Student: The antibody covers a helix and the neighbouring loop and strand of a type II toxin-antitoxin system HicA family toxin from a Verrucomicrobiota bacterium.

The target is: MRTLPEISGNALVTCLCRHWDYHLIKQIGHHVRLETVNPRFQRLTIPVREKVTVELLMLILKSVAAHKRVEINQLLETL

The starting Fv is: VH: EVQLLESGGGLVQPGGSLRLSCAASGFTISSFETSWVRQAPGKGLEWVSAIKAGGGSTYYADSVKGRFTISRDNSKNTLYLQMNSLRAEDTAVYYCAKGSNGWTGLDFWGQGTLVTVSS VL: DIVMTQSPDSLAVSLGERATINCKSSQSHNRFFTINLVLAWYQQKPGQPPKLLIYWASNRFSGVPDRFSGSGSGTDFTLTISSLQAEDVAVYYCQQELNSILTFGQGTKVEIK

Predicted starting complex, target first:
């Protein structure tokens, strides 16, 4: 298992939109709403301040991995 | 080391078909967005198509929708572009390119393969 | 659809002098977001595939010399080569991704004066 990287909310949003078919919907304060329809509808809200806490990052990645039906290590490869 | 190698270009008549391949190494093709980008002789870069990671949603430039199909074979770590109903304006060098880790841009590109559509 | 417009189309600069290339997007992605996530710059030398120079509008990609810098936000972006070298003769492209559609500028050719 790769170690969990230290990343910004902006980097996480970029990864999800670039590779994982999420789309920017809007920004509300320091949070960005992303949505995907593949394989089905999912909405995420990502804080875009400097850094995402390790706890929040893991929750987001687990949610994305389960939804996309992929291993979390595939997501980590792209961060 | 990341490498991308395109093949399958050649001379084809208008209305014909051609399939391009892009063999990838140094990264897992199903984990990254990958794109085809073309460049007509003496012209600029034009994005053609992309396929996303995982479930593989596909996206196309308006100029090629309905005629071109992007796909990949994960077991061969290879990207494909099926080109049908080719037109003279499709004449170009076709590059495959990998989306960057967590960043904007296409960080690795192949050397390209030439497609010529001519009577 | 986004249109990316570069200026100038062609630029001749003496060795050691500053080259400045502008890129304008027809849509402001950043008007509604605080981030410049979507803009990249590429260098394409004669006879070679393009190479990524700048990501996130201002961040140099690995191995890119310090003389290359990017700036700008909203719809207006700039690539600067602070001291042009002979090996910098190339065509430079800006690129934006919005809604999974990638768009390149038309390119700017940089030559030695």
């Amino acid at each position: 298992m790769r170690t969990l990287p230290e990343i910004s909310g902006n980097a996480l949003v970029t990864c999800l939109c670039r590779h994982w078919d999420y789309h920017l919907i809007k920004q509300i304060g320091h949070h960005v709403r992303l949505e995907t329809v593949n394989p089905r509808f999912q909405r995420l809200t990502i804080p875009v301040r400097e850094k995402v806490t390790v706890e929040l990052l893991m929750l987001i990645l687990k949610s994305v991995a389960a939804h996309k039906r992929v291993e979390i290590n595939q997501l980590l490869e792209t961060l | 080391e990341v490498q991308l190698l395109e093949s399958g270009g050649g001379l084809v008549q208008p209305g014909g078909s051609l399939r391009l391949s892009c063999a990838a190494s140094g990264f897992t093709i199903s984990s990254f967005e990958t794109s085809w980008v073309r460049q007509a002789p003496g012209k600029g870069l034009e994005w053609v198509s992309a396929i996303k990671a995982g479930g593989g949603s596909t996206y196309y430039a308006d100029s090629v929708k309905g005629r071109f199909t992007i796909s990949r074979d994960n077991s061969k770590n290879t990207l494909y572009l099926q080109m049908n109903s080719l037109r003279a304006e499709d004449t170009a060098v076709y590059y495959c390119a990998k989306g960057s880790n967590g960043w904007t841009g296409l960080d690795f590109w192949g050397q390209g393969t030439l497609v010529t559509v001519s009577s | 659809d986004i249109v990316m417009t570069q200026s100038p189309d062609s630029l001749a600069v003496s060795l050691g002098e500053r080259a400045t290339i502008n890129c304008k997007s027809s849509q402001s992605h950043n008007r509604f977001f605080t981030i410049n996530l979507v803009l990249a710059w590429y260098q394409q030398k004669p006879g070679q595939p393009p190479k990524l120079l700048i990501y996130w509008a201002s961040n140099r990609f690995s191995g890119v010399p310090d003389r290359f810098s990017g700036s700008g936000s909203g719809t207006d972006f700039t690539l600067t080569i602070s001291s042009l070298q002979a090996e910098d003769v190339a065509v430079y492209y800006c690129q934006q991704e919005l809604n999974s559609i990638l768009t390149f500028g038309q390119g700017t050719k940089v030559e030695i004066k």

Tutor: All structures and binding effects here are computed estimates that experiments would have to confirm. H: and L: mark the binder's heavy and light chains, each numbered sequentially; target residues have no prefix.

Student: The first candidate swaps A to G at position H:53 and F to L at L:32. The alanine rests against H19 and W20 and bonds to H19's backbone; the phenylalanine grazes Q27. Better, worse or tie?

Tutor: Far worse, by prediction. No reliable pose emerges to explain why, and the start remains our baseline.

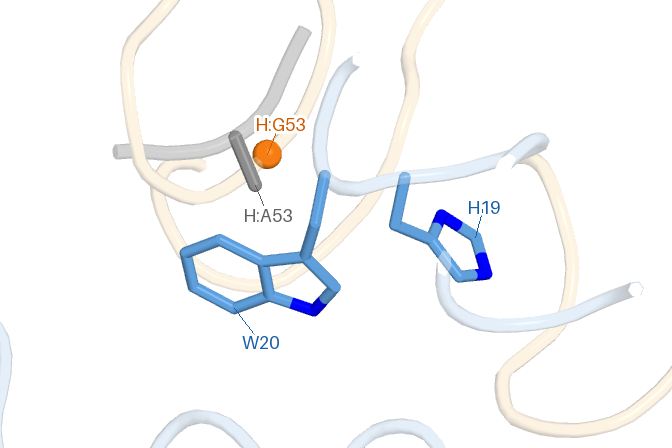
A to G at H:53, overlaid on the earlier pose, with the old side chain gray, the new orange, and target H19 and W20 blue. These views use one predicted model apiece and draw its polar contacts as dashes; the text follows the consensus of the predictions, so the two can differ.

Student: Is G to F at H:105, with L to I at L:37, bad news? The glycine's backbone bonds to R18; the leucine touches N10 and V13.

Tutor: Yes, predicted binding suffers badly. Phenylalanine may not fit beside R18, but there is no trustworthy pose.

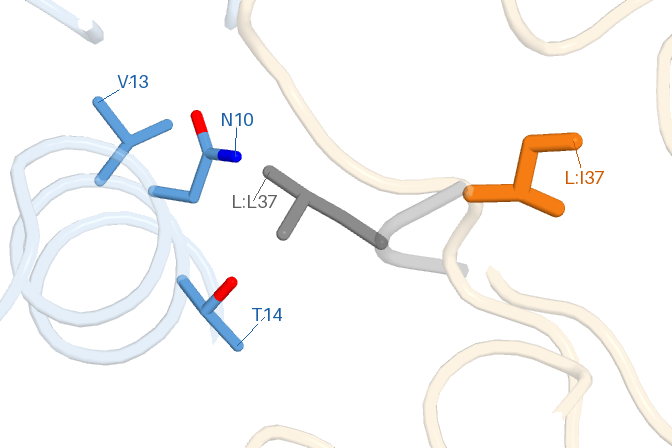
L to I at L:37, overlaid on the earlier pose near N10 and V13.

Student: Summarise E to Y at H:33 with L to T at L:37. The glutamate salt-bridges R18 and contacts H19; the leucine meets N10 and V13.

Tutor: Reduced predicted binding. The pose shifts, tyrosine lies against R18 without the salt bridge, and threonine keeps only N10. Either loss could matter.

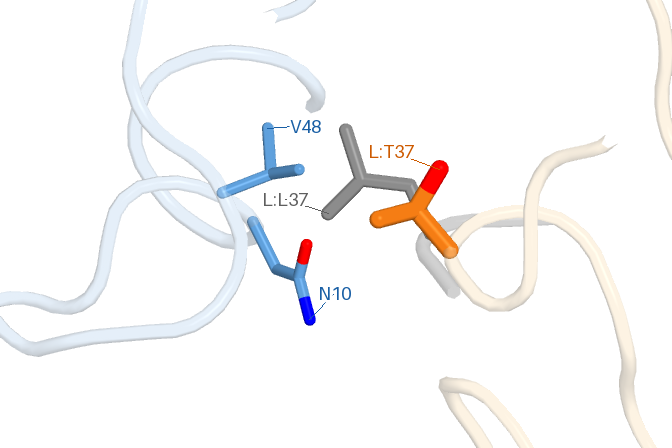
L to T at L:37 near N10 and V48, in the new pose.

Student: How would you tag L to R at L:37 plus S to R at L:100? That leucine covers N10 and V13; the serine skims D21 and H23.

Tutor: Predicted far worse, without a dependable pose. Two long, positive side chains may be hard to accommodate here.

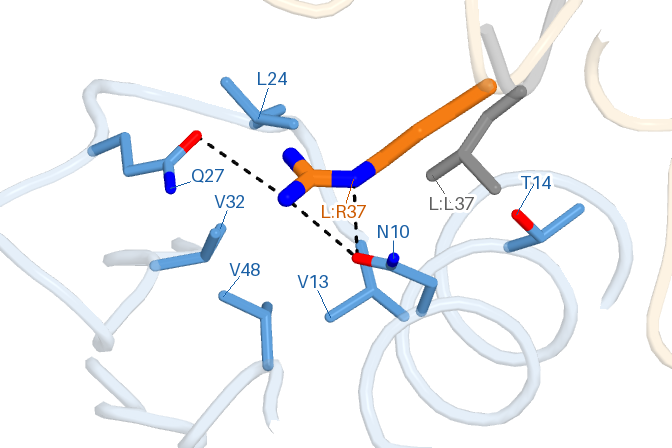
L to R at L:37 among N10, V13, L24 and V48.

Student: Does binding suffer with E to F at H:33 and A to G at H:53? The glutamate pairs with R18; the alanine contacts H19 and W20.

Tutor: No, predicted binding rises, and this becomes the baseline. In a shifted pose, phenylalanine lies against R18, glycine bonds to R18's backbone, and H:K52 gains a salt bridge to D21. An aromatic face suits arginine's flat end, and glycine may allow a closer approach, but neither swap is isolated.

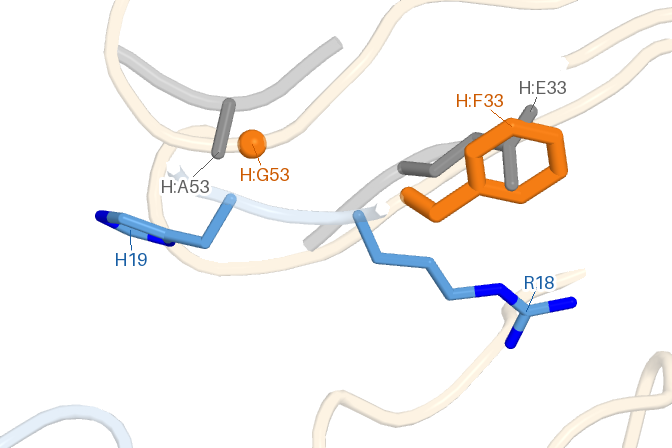
E to F at H:33 and A to G at H:53 beside R18 and H19, in the new pose.

Student: What follows from G to Q at H:99 and F to W at L:32? The glycine grazes R18; the phenylalanine now rests on I25 and K26.

Tutor: Sharply reduced binding is predicted. Both add bulk, but without a credible pose, crowding is only a guess.

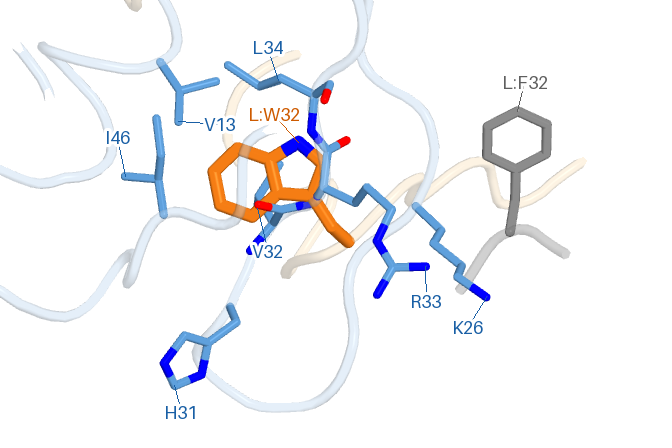
F to W at L:32, overlaid on the earlier pose near K26 and V32.

Student: Better, worse or tie for T to G at H:104 with F to L at L:32? The threonine brushes T14 and R18; the phenylalanine contacts I25 and K26.

Tutor: Predicted better, so both carry forward. Glycine just reaches R18 and leucine has no lasting contact, which leaves the gain unexplained. Both swaps from the first candidate are now in the baseline, so context seems to matter.

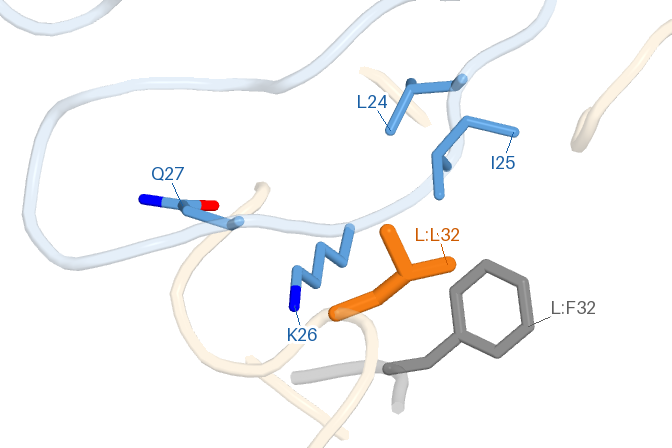
F to L at L:32 beside I25 and K26.

Student: Is G to Y at H:53 with Y to L at H:59 harmful? The glycine bonds to R18's backbone; the tyrosine bonds to D21 and touches H23.

Tutor: Yes, modelled binding falls steeply. The new tyrosine leans on H19 and the leucine loses touch with the target. Losing both hydrogen bonds probably hurts.

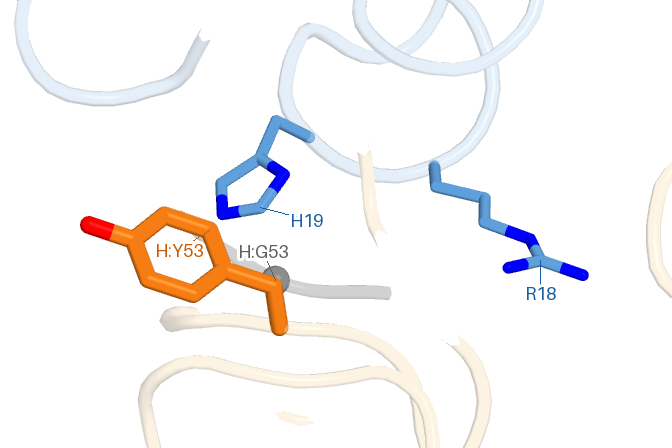
G to Y at H:53 beside R18 and H19.

Student: Sum up G to D at H:55 and G to T at H:102. These glycines only skim H19 and A11, respectively.

Tutor: Enhanced predicted binding, and a new baseline. Aspartate finds no stable partner, while threonine nestles against L79. Hydrogen bonds also appear from H:Y59 to H23 and between the L:N99 and L24 backbones, so the benefit may be partly indirect.

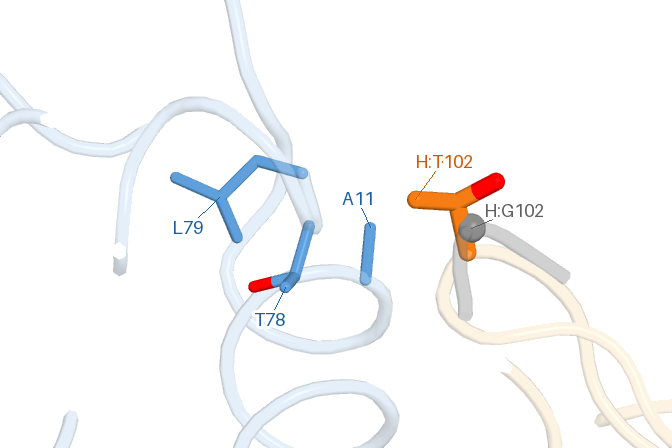
G to T at H:102 near A11, T78 and L79.

Student: Which tag fits G to I at H:54 with F to P at L:33? The glycine lightly touches H19, and the phenylalanine Q27.

Tutor: Worse, as computed, although isoleucine reaches H19, W20 and T78, and proline rests on Q27. H:D55 ends up near D21, and repulsion between those acids may outweigh the added packing.

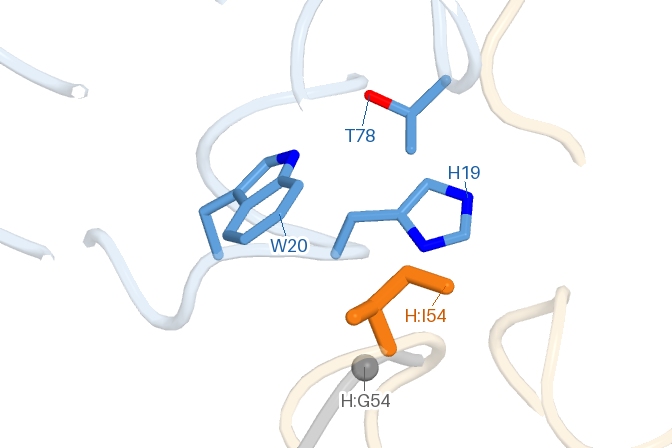
G to I at H:54 near H19, W20 and T78.

Student: Real talk, is F to E at H:33 with K to S at H:52 bad news? The phenylalanine covers R18; the lysine salt-bridges D21 and bonds to the C17 and Y22 backbones.

Tutor: Yes, predicted binding suffers greatly. Glutamate regains its R18 salt bridge, but serine merely grazes R18, the pose shifts, and H:S57 and H:Y59 lose their D21 bonds. Serine is probably too short to replace lysine.

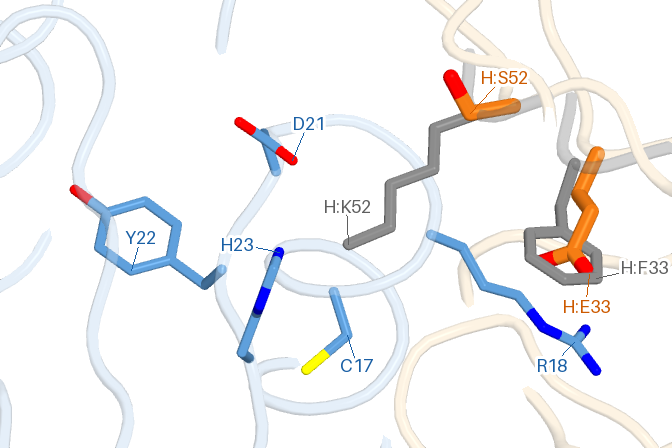
K to S at H:52 and F to E at H:33 near C17, R18 and D21.

Student: Summarise N to F at H:101 with L to M at L:37. The asparagine bonds to the C15 and T78 backbones; the leucine sits among N10, V13, L24 and V48.

Tutor: Greatly reduced binding is expected. Phenylalanine keeps the C15 bond and touches H19 and T78, but its ring cannot replace the T78 bond. Methionine loses L24 and V48. Both losses plausibly contribute.

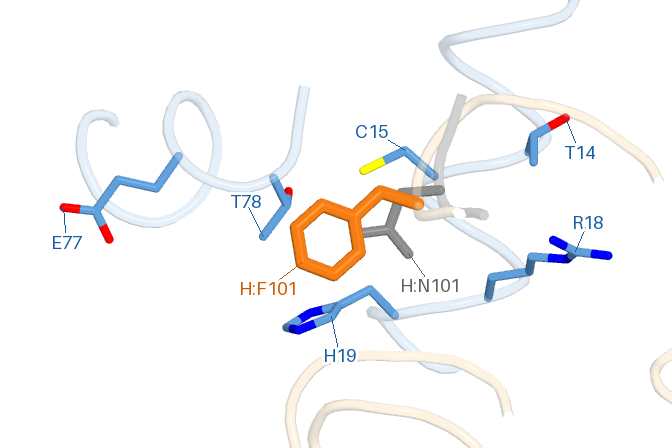
N to F at H:101 near C15, H19 and T78.

Student: Better, worse or tie for F to Y at H:33 and L to M at L:32? The phenylalanine meets R18, and the leucine now touches K26.

Tutor: Predicted worse. Tyrosine still covers R18, while methionine makes no consistent contact. The added hydroxyl or the lost leucine contact could be responsible.

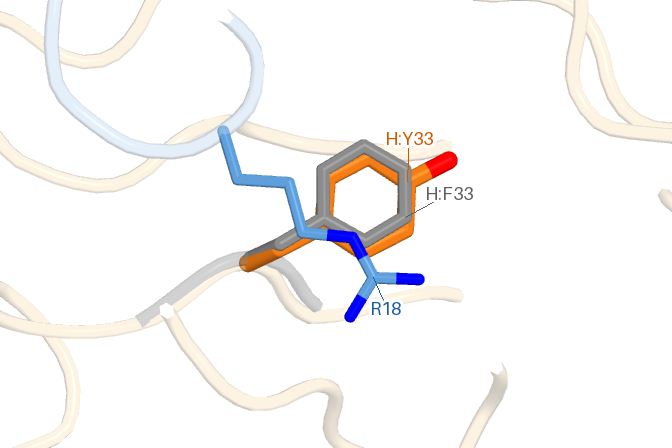
F to Y at H:33 beside R18.

Student: Does K to L at H:52 with G to N at H:105 hurt? The lysine engages C17, R18, D21 and Y22; the glycine's backbone bonds to R18.

Tutor: Yes, computed binding drops heavily, with no convincing pose. Leucine cannot supply lysine's charge or hydrogen bonds, a likely cost, though asparagine may also interfere.

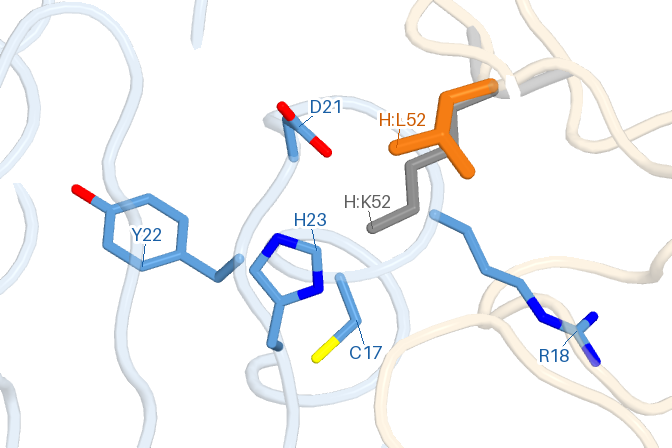
K to L at H:52, overlaid on the earlier pose near C17, D21 and Y22.

Student: What is the consequence of Y to F at H:59 and S to N at L:100? Both old residues hydrogen-bond to H23, and the tyrosine also to D21.

Tutor: Reduced predicted binding. Phenylalanine holds no regular contact and asparagine only brushes C17, suggesting that one or both hydroxyls help secure this polar patch.

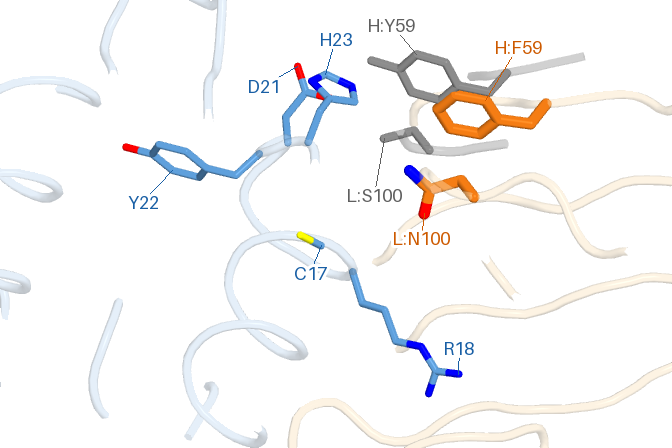
Y to F at H:59 and S to N at L:100 near D21 and H23.

Student: Tag G to E at H:53 with W to R at L:56. The glycine bonds to R18's backbone; the tryptophan covers N10 and A11 and bonds to T14.

Tutor: Far worse in prediction, and the pose is uncertain. Glutamate might crowd the backbone contact, and arginine may substitute poorly for a broad ring.

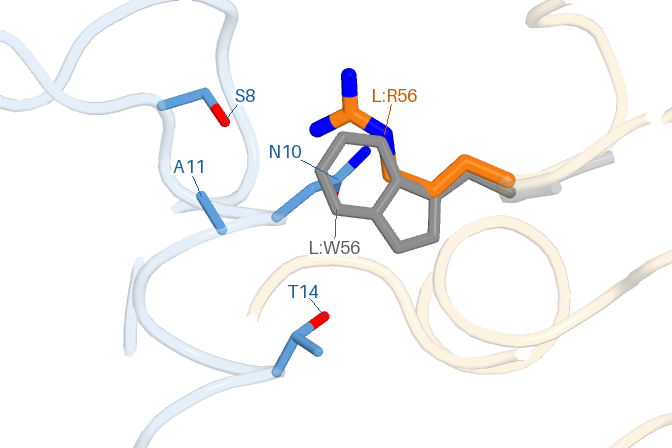
W to R at L:56, overlaid on the earlier pose near N10, A11 and T14.

Student: Is G to E at H:104 with W to L at L:56 bad news? The glycine skims R18; the tryptophan contacts N10, A11 and T14.

Tutor: Yes, predicted binding is much weaker. Glutamate only grazes T14 and R18, forming no salt bridge, and leucine fails to hold the helix. The missing ring probably matters.

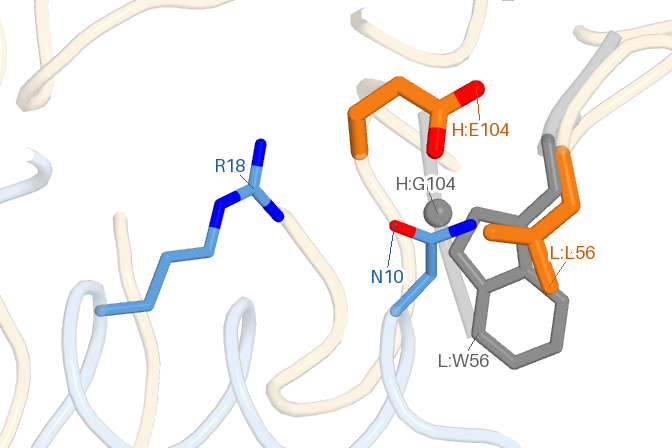
W to L at L:56 and G to E at H:104 near N10 and R18, in the new pose.

Student: Summarise G to V at H:53 with S to R at H:100. Both old residues bond to R18 through their backbones.

Tutor: Strongly reduced predicted binding. Arginine keeps its bond, but valine trades its own for contact with H19, and H:K52 loses packing against C17 and D21. Bulk at H:53 may displace this loop.

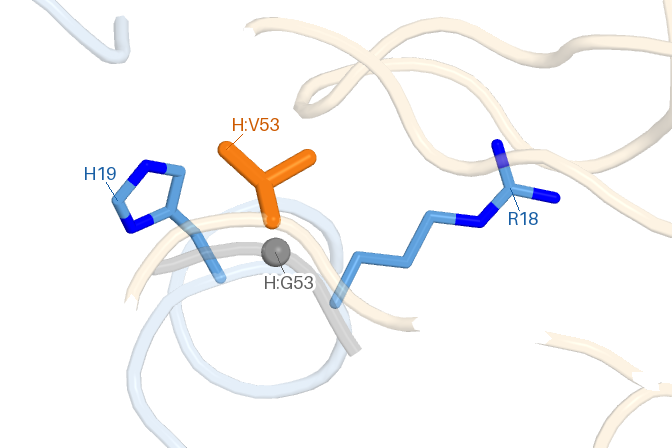
G to V at H:53 beside R18 and H19.

Student: Which design comes out best overall?

Tutor: The baseline carrying H:F33, H:G53, H:D55, H:T102, H:G104 and L:L32, predicted to bind far better than the start, with a confidently modelled interface.

Its sequence is: VH: EVQLLESGGGLVQPGGSLRLSCAASGFTISSFFTSWVRQAPGKGLEWVSAIKGGDGSTYYADSVKGRFTISRDNSKNTLYLQMNSLRAEDTAVYYCAKGSNTWGGLDFWGQGTLVTVSS VL: DIVMTQSPDSLAVSLGERATINCKSSQSHNRLFTINLVLAWYQQKPGQPPKLLIYWASNRFSGVPDRFSGSGSGTDFTLTISSLQAEDVAVYYCQQELNSILTFGQGTKVEIK

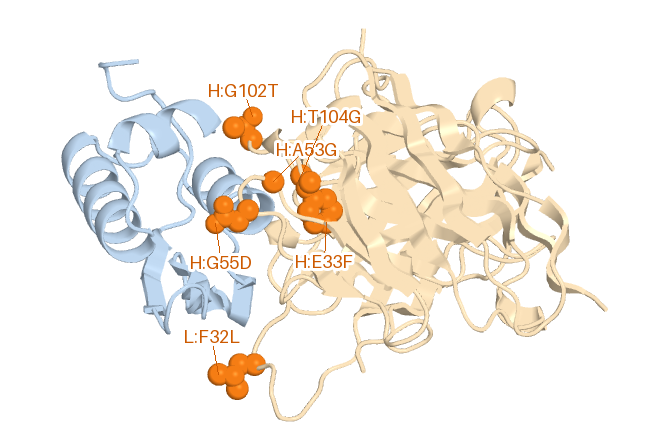
The final complex, with the target pale blue, the binder pale orange and changed side chains as orange spheres.

Student: What does this target want from a binder?

Tutor: The swaps come in pairs, so individual preferences are inferences. The predictions favor surrounding R18 with phenylalanine at H:33, a negative charge at L:E97, and backbone bonds from H:G53, H:S100 and H:G105. Around D21 and H23, they favor a long, positive lysine at H:52 and hydroxyls at H:57, H:59 and L:100.

Along the helix and strand, they favor tryptophan at L:56 and leucine at L:37, which reaches the hydrophobic V13, L24 and V48. Asparagine at H:101 and threonine at H:102 hold the target's tail.

They argue against bulk at H:53, H:99 or H:105, stripping D21 of polar partners or pushing an acid toward it, and replacing L:L37 or L:W56.